# Side-chain replacements in a minibinder against a STAS domain protein

The target is a STAS domain-containing protein from Devosiaceae.

Target sequence: MTGKREHTLVITGDAGIKSAAEVATGLKDALASYNKVCVDTRTLTAADISTVQSLLAARSSAAAQGKSLLMAVPLGVPLSAVLQAAGFLAASQVHRDFWIPSSDQP

Starting binder: SDISDEELEEKLKELLEILVASMKKAKTDPNDEEILKERAKSLKAAYEVLGGDASEERMERIIKKYIKKIAA

Structure prediction before any mutation:
Amino acid sequence: MTGKREHTLVITGDAGIKSAAEVATGLKDALASYNKVCVDTRTLTAADISTVQSLLAARSSAAAQGKSLLMAVPLGVPLSAVLQAAGFLAASQVHRDFWIPSSDQP
Amino acid sequence: SDISDEELEEKLKELLEILVASMKKAKTDPNDEEILKERAKSLKAAYEVLGGDASEERMERIIKKYIKKIAA
């Protein structure tokens, strides 16, 4: 349900290199304020590798603080396209579960 | 703060690996100055998420060093 410790951070518009500092600040601020951050990318109009790097850095930062950062599904189309083009959604990729969380756990 | 380039590279290793993998998949010239400047800006932003602060020039140097190391 509605958890007061949880926050959905909506990233919208162009999250690529021209906005990289703003994306980074948004992620950093969300992790400073909440123990569990869910990043919603559905309204992105653009993304690039800088978007991917900032999100992975946010995952690492959350883990280092004992916090949680998760990606809301489905991923925004531009982000999904960057991940696919770079090969990061392949079954062998170490971060695949971060991008495509398995809902069917054993 | 006062960490060496080697320590910083280690902290950023995962991000550097992803950066290089992306460049290889896209067949991007790793010596292109415009690409390197964009990658340095990207890495700087990611480092800020990790709580760090470093110049784009330092990030460019780290990227160049890393690319050279894995090409050898």
């Amino acid at each position: 349900m509605t958890g007061k410790r949880e926050h959905t951070l909506v990233i919208t518009g162009d999250a690529g290199i021209k906005s990289a500092a703003e994306v980074a600040t948004g992620l950093k601020d969300a992790l400073a304020s909440y123990n569990k951050v869910c990043v919603d990318t559905r309204t992105l109009t653009a993304a690039d590798i800088s978007t991917v790097q900032s999100l992975l850095a946010a995952r690492s930062s959350a883990a280092a603080q004992g916090k949680s950062l998760l990606m809301a599904v489905p991923l925004g189309v531009p982000l999904s396209a960057v991940l696919q083009a770079a090969g990061f959604l392949a079954a062998s990729q170490v971060h695949r579960d971060f991008w495509i969380p398995s809902s069917d756990q054993p | 703060s006062d960490i060496s380039d080697e320590e910083l590279e280690e902290k950023l290793k995962e991000l550097l690996e992803i950066l290089v993998a992306s460049m290889k998949k896209a067949k991007t010239d790793p010596n292109d100055e415009e690409i390197l400047k964009e990658r340095a800006k990207s890495l700087k932003a990611a480092y800020e998420v990790l709580g760090g602060d470093a110049s784009e020039e330092r990030m460019e140097r780290i990227i160049k060093k890393y690319i050279k190391k894995i090409a050898a």

All structures and binding effects here are computed rather than measured, so they may be mistaken.

## 1. R39V and A46Y

With R39V and A46Y together, the modelled interface deteriorates sharply. In the starting design, two residues of the binder's second helix, Arg39 and Ala46, rest against target Ile49 and Gln53 respectively. The mutant has no reliable predicted placement on the target. A tyrosine ring may be too large for the space an alanine occupies, but the shortening of Arg39 could also contribute.

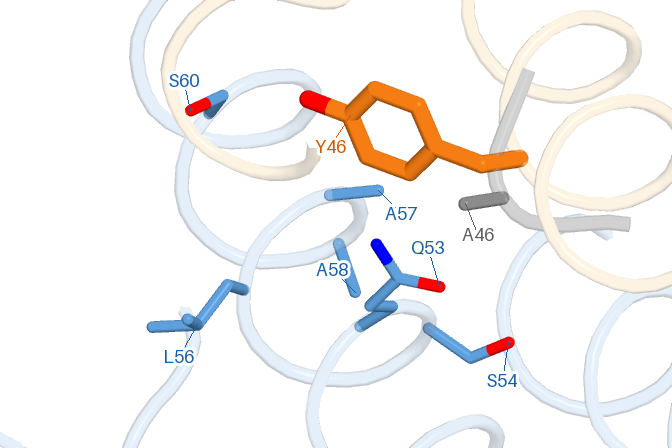
A46Y laid onto the earlier design's pose near target Gln53, Ser54 and Ala57, with the old side chain gray, the new one orange and target residues blue. Only one of the repeated predictions is pictured each time, with dashes for its possible hydrogen bonds; some don't hold up in repeat predictions, and the text doesn't count them.

## 2. V49Q

The modelled interface deteriorates severely with V49Q alone. Binder Val49, on the second helix, sits against target Ala24, Ala57 and Ala58, and with glutamine there the complex cannot be modelled with confidence. Alanine side chains offer an amide no hydrogen-bond partners, so the likely cost is putting a polar group on a greasy patch.

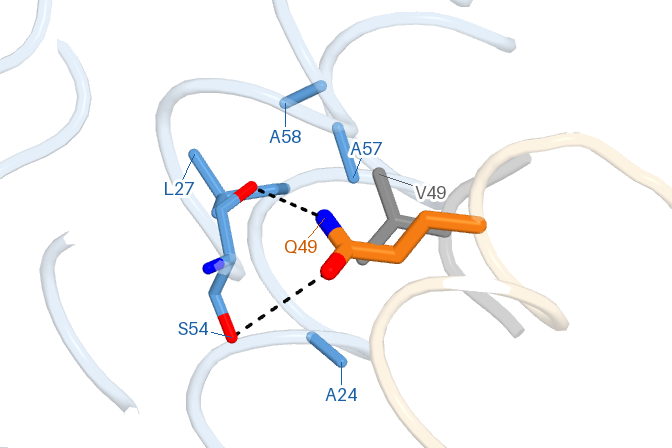
V49Q with target Ala24, Leu27, Ala57 and Ala58.

## 3. I18A

I18A improves the modelled interface. On the binder's first helix, Ile18 contacts target Leu56 and Phe88, whereas alanine keeps only Phe88. Elsewhere, binder Lys25 picks up target Ala85, and binder Arg39 lets go of target Ile49.

The contacts do not readily explain the gain. One possibility is that the branched isoleucine crowds this spot and a methyl group lets the helix settle more comfortably. This mutant becomes the running best.

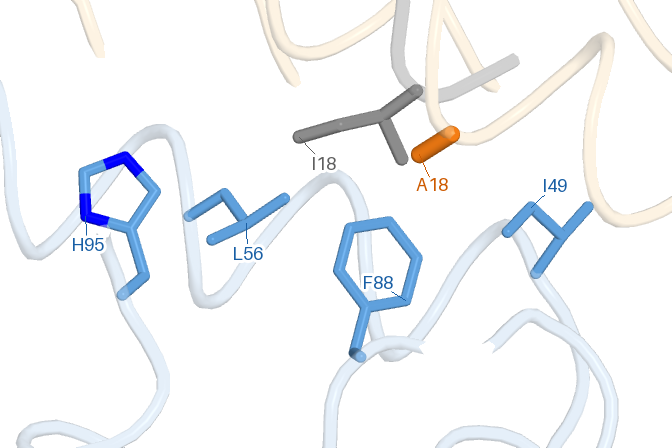
I18A among target Ile49, Leu56, Phe88 and His95.

## 4. L15E, A45G and E48F

Combining L15E, A45G and E48F makes the modelled interface deteriorate badly. In the running best, binder Leu15 lies against target Gln53 and Ala57 and makes a backbone hydrogen bond to Gln53. Binder Ala45 meets target Ala20, while binder Glu48 only grazes target Lys28.

No dependable binding arrangement emerges for the mutant. Burying a charge in place of leucine, removing a methyl group and losing an acid near a lysine are all plausible costs, but they cannot be separated here.

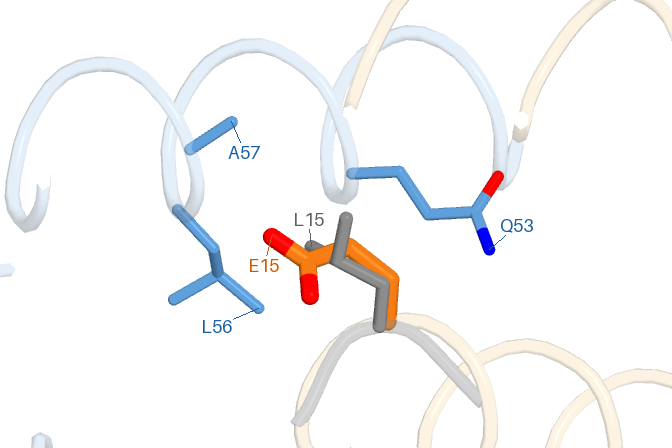
L15E superimposed on the earlier design's pose, beside target Gln53, Leu56 and Ala57.

## 5. A46L

A46L is enough to make the modelled interface deteriorate drastically. Binder Ala46 fits against target Gln53, and the leucine version cannot be placed on the target with any certainty. Leucine is nonpolar and suits helices well, so size is the likely problem. The helices seem to approach too closely here for a larger side chain, which would also fit the tyrosine in mutant 1.

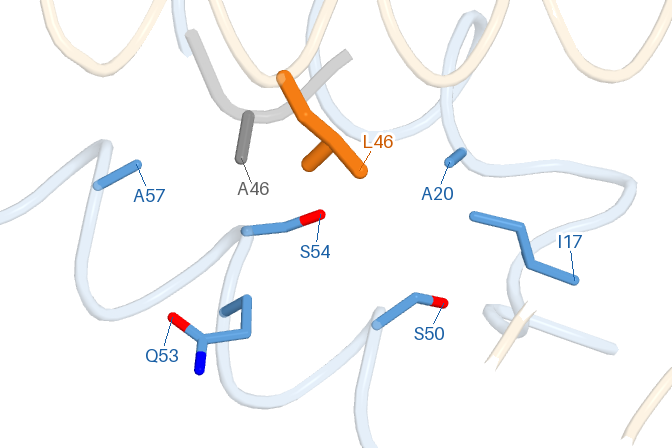
A46L with target Ser50, Gln53, Ser54 and Ala57.

## 6. K25E

K25E leaves the modelled interface essentially unchanged. Binder Lys25, late in the first helix, touches target Ala85. Glutamate keeps that contact and adds Ala86, while binder Arg39 returns to target Ile49. Since reversing the charge matters so little, this position probably contributes through its carbon chain, with the charged tip in water. The running best keeps its lysine.

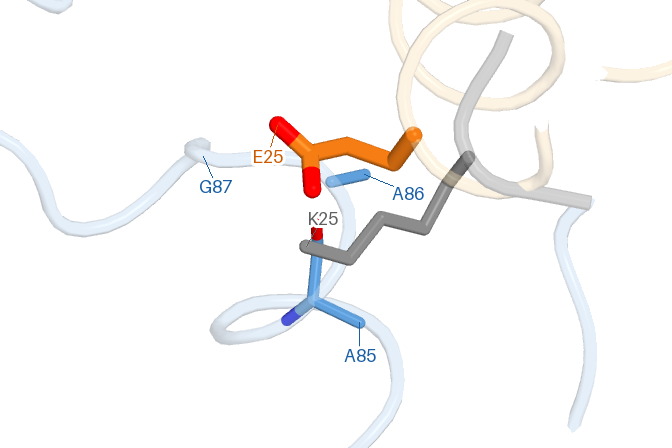
K25E next to target Ala85, Ala86 and Gly87.

## 7. L15T, A21R and A45M

Under L15T, A21R and A45M, the modelled interface deteriorates by a wide margin. Beforehand, binder Leu15 covers target Gln53 and Ala57, and binder Ala21 and Ala45 touch target Ala86 and Ala20 respectively. Afterwards, the predicted docking is too uncertain to read. Threonine may be too short and polar to stand in for leucine, and arginine or methionine may overfill an alanine's space.

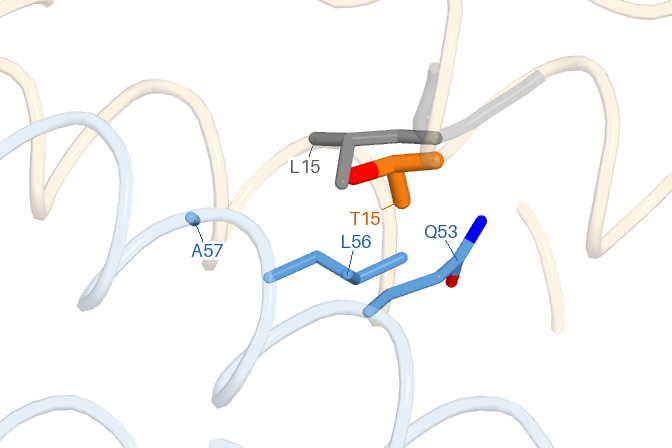
L15T mapped onto the earlier design's pose, with target Gln53, Leu56 and Ala57.

## 8. L19K, A46Y and V49W

The mutant carries L19K, A46Y and V49W, and its modelled interface deteriorates heavily. In the running best, binder Leu19 just brushes target Ile49 and Gln53, and binder Ala46 abuts Gln53. Binder Val49 occupies the target's alanine patch and makes a backbone hydrogen bond to target Ser61.

The mutant yields no trustworthy complex. Two aromatic rings a helical turn apart could prop the binder off the surface. The leucine result at position 46 makes the tyrosine a suspect, though no replacement is isolated here.

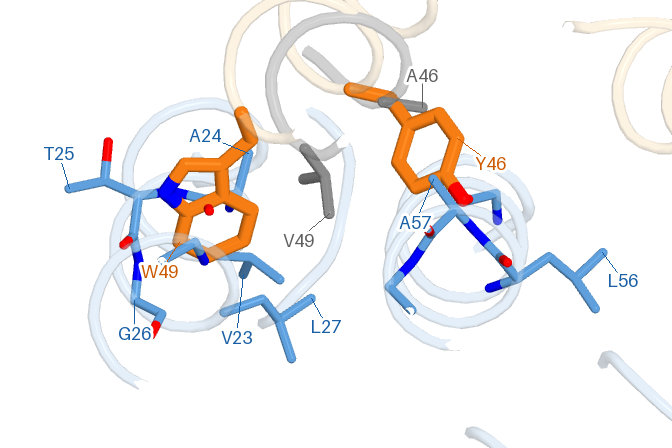
V49W and A46Y overlaid on the earlier design's pose, near target Ala24, Leu27, Lys28, Gln53 and Ala57.

## 9. L19H, S22V and S42I

L19H, S22V and S42I together cause the modelled interface to deteriorate greatly. Binder Leu19 starts at the fringe of target Ile49 and Gln53, and binder Ser22 sits against that same isoleucine. Binder Ser42 touches target Ser50 and hydrogen-bonds to Gln53.

With the replacements, the prediction settles on no convincing arrangement. Both serines give way to bulkier, branched side chains, so crowding is a reasonable guess, although the histidine may matter too.

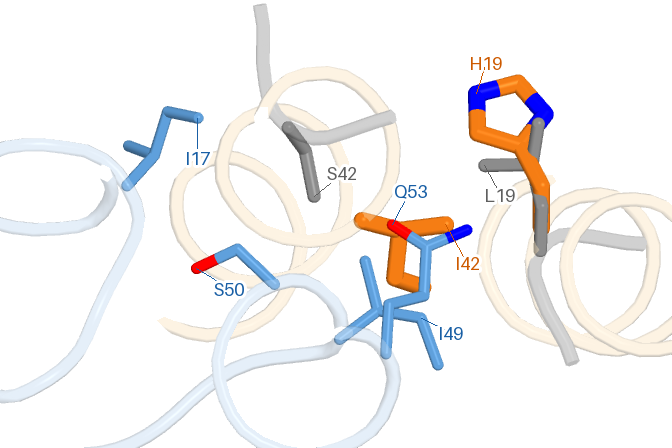
S42I and L19H placed on the earlier design's pose, with target Ile17, Ile49, Ser50 and Gln53.

## 10. V49I

The modelled interface holds about level with V49I. Isoleucine at binder position 49 preserves valine's contacts with target Ala24, Ala57 and Ala58, along with the backbone hydrogen bond to Ser61. It also reaches target Leu27, Lys28 and Ser54. Set beside the glutamine result, this suggests that the site needs nonpolar character and that valine already supplies enough. The running best retains valine.

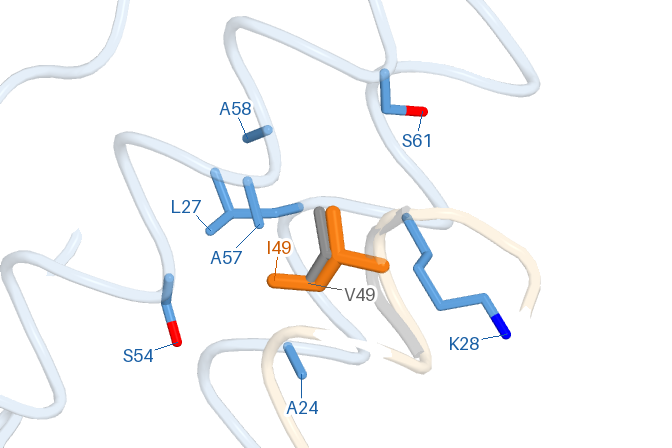
V49I surrounded by target Ala24, Leu27, Lys28, Ser54, Ala57, Ala58 and Ser61.

## 11. K25E, I35D and S42A

With K25E, I35D and S42A, the modelled interface improves. Binder position 25 touches target Ala85 as before, and position 35, on the second helix, has no lasting contact with the target as either residue. Binder Ala42 stays against target Ser50 but loses the serine's hydrogen bond to Gln53. Meanwhile, binder Glu14 gains a hydrogen bond to target Ser60.

K25E alone made little difference, which points toward the other replacements or the combination. Alanine may fit a tight spot better than serine, and aspartate near the start of a helix can stabilize it, but neither is tested alone. All three replacements enter the running best.

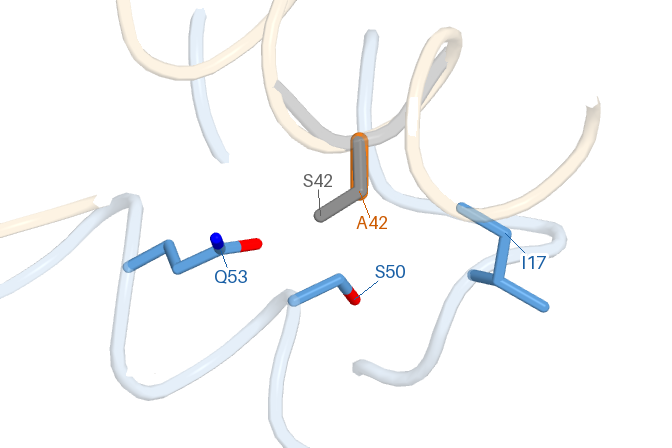
S42A beside target Ile17, Ser50 and Gln53.

## 12. L15H and A45S

Pairing L15H with A45S makes the modelled interface deteriorate steeply. Like leucine, binder His15 contacts target Gln53, Leu56 and Ala57. The backbone hydrogen bond to Gln53 disappears, and the histidine bonds to the backbone of Ala57. Binder Ser45 trades alanine's firm contact with target Ala20 for glancing ones with Ile17, Ala20, Ser50 and Ser54.

The binder also shifts. Its Ala18 leaves target Phe88, its Ser22 moves from target Ile49 to Phe88, and its Glu25 moves from target Ala85 to Gly87 and Ala90. Both replacements add polarity at nonpolar contacts, which may be what unseats it.

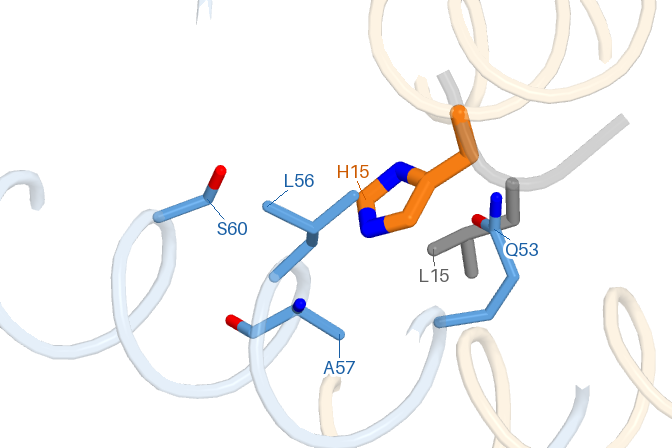
L15H with target Gln53, Leu56, Ala57 and Ser60.

## 13. A45G

On its own, A45G makes the modelled interface deteriorate. Binder Ala45 sets its methyl group against target Ala20, whereas glycine loses that contact and only skims target Ala24. The methyl probably fills a small space and steadies the helix as well. The loss is milder than in mutant 4, hinting that the other replacements there also did harm, although the backgrounds differ.

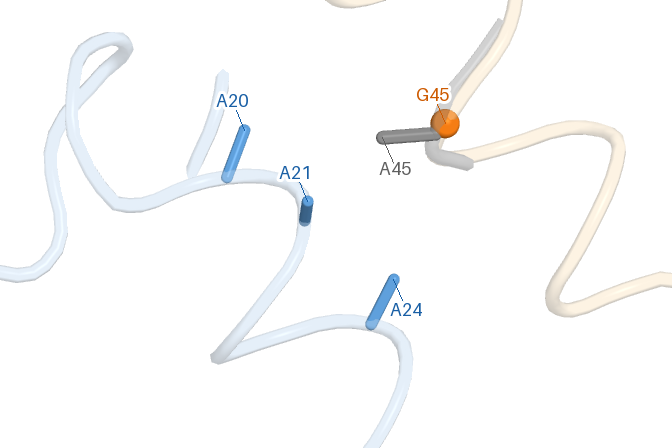
A45G opposite target Ala20, Ala21 and Ala24.

## 14. V49I

On the updated running best, V49I produces no appreciable change in the modelled interface. The binder's isoleucine keeps valine's contacts and extends to target Leu27 and Ser54, and binder Leu50 gains target Ser61. As in mutant 10, touching more of the target does not translate into a better prediction, so valine stays.

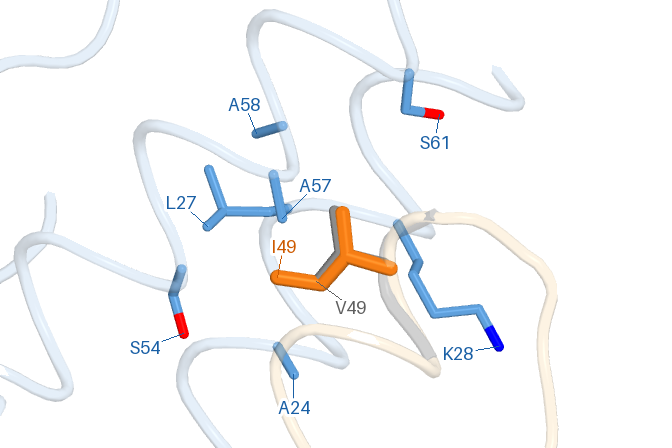
V49I with target Ala24, Leu27, Ser54, Ala57, Ala58 and Ser61.

## 15. A21G and A46H

The modelled interface deteriorates dramatically when A21G accompanies A46H. By now binder Ala21 makes only faint contact with target Ala86 and Phe88, while binder Ala46 still sits against target Gln53. The mutant's position on the target is left unresolved. Histidine probably overfills position 46, as leucine and tyrosine appear to, though glycine could also loosen the first helix.

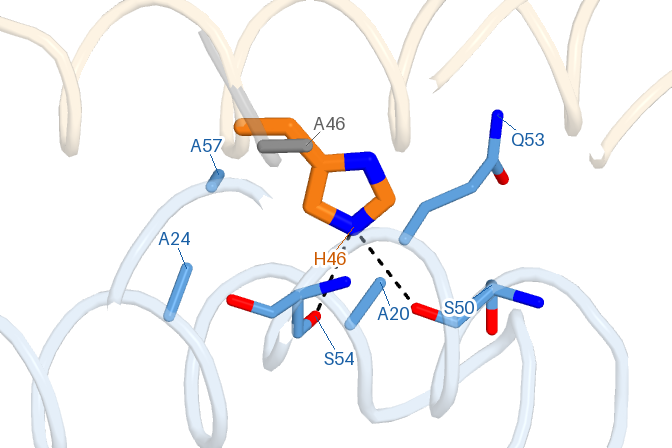
A46H near target Ser50, Gln53, Ser54 and Ala57.

## 16. E38L and A42G

E38L with A42G improves the modelled interface. Binder position 38, on the second helix, only grazes target Ile17 as either glutamate or leucine. At binder position 42, alanine's contact with target Ser50 gives way to glycine's light brush with Ile17, Ser50 and Gln53. Binder Val49 gains target Lys28, while binder Glu14 loses its hydrogen bond to Ser60.

These contacts offer no clear explanation. Leucine may be a better neighbour for target Ile17 than a charged group, or glycine may allow a closer approach. Both replacements are carried into the running best.

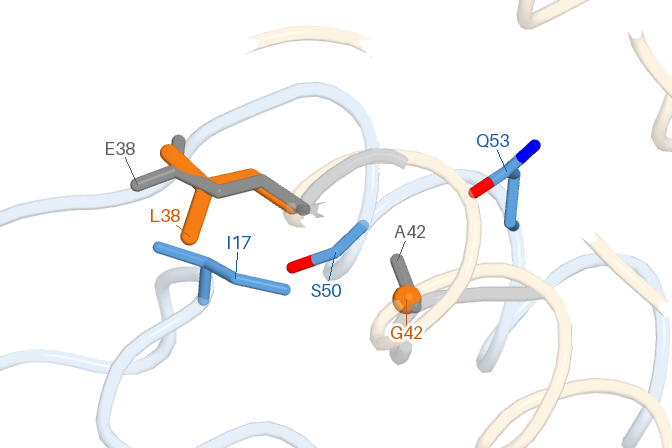
A42G and E38L with target Ile17, Ser50 and Gln53.

## 17. A18R

With A18R, the modelled interface deteriorates sharply. Binder Ala18 nestles against target Ile49 and Phe88. Arginine keeps Phe88, loses Ile49 and hydrogen-bonds to target Gln93. Elsewhere, binder Glu25 slides from target Ala85 to Ala86, and binder Val49 and Leu50 gain target Leu27 and Ser61 respectively.

The new bond apparently cannot pay for a long, charged side chain in a nonpolar spot. That agrees with alanine outperforming isoleucine here, so alanine remains.

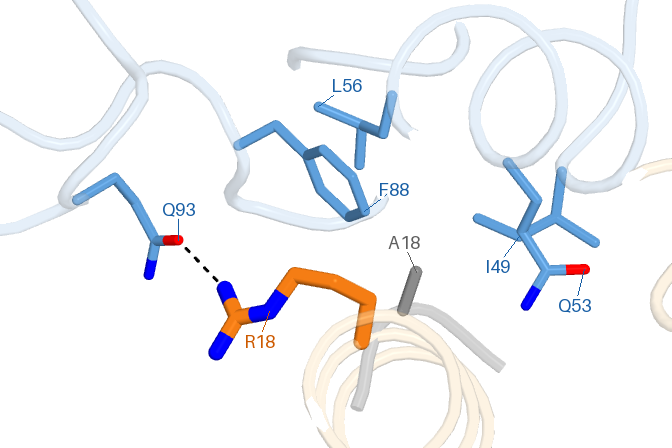
A18R among target Ile49, Leu56, Phe88 and Gln93.

## What this target wants from a binder

The best design overall is mutant 16, which differs from the start by I18A, K25E, I35D, E38L and S42G. Its modelled interface is greatly improved over the starting one and is predicted with confidence.

Final binder: SDISDEELEEKLKELLEALVASMKEAKTDPNDEEDLKLRAKGLKAAYEVLGGDASEERMERIIKKYIKKIAA

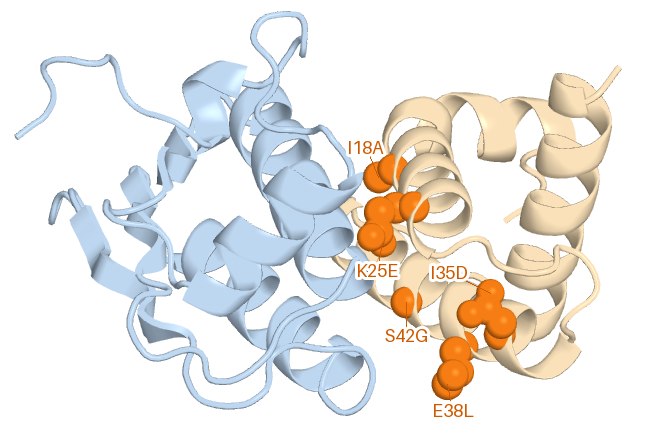
The whole final complex, with the target pale blue, the binder pale orange and the side chains that differ from the start as orange spheres.

The predictions favor two helices lying close to the target, with small or medium nonpolar side chains at the centre. On the binder's first helix, Ala18 suits target Ile49 and Phe88, and Leu15 covers target Gln53 and Ala57. Binder Glu14 hydrogen-bonds to target His95 and binder Ser22 meets target Ile49, though neither is tested alone. Position 25 accepts either lysine or glutamate.

On the second helix, the predictions favor alanine at 45 against target Ala20, alanine at 46 against target Gln53, and valine or isoleucine at 49 on the patch formed by target Ala24, Ala57 and Ala58. Binder Lys41 and Leu50, never varied, flank these by touching target Ile17 and Ala57 respectively. Glycine or alanine at 42 looks suitable, although each is tested only alongside other replacements.

The clearest things to avoid are bulk at 46, a long charged side chain at 18, a polar amide at 49 and loss of the methyl at 45. Polar replacements for Leu15 also look risky, on evidence from combinations alone. Throughout, a close fit appears to matter more to predicted binding than extra contacts or hydrogen bonds.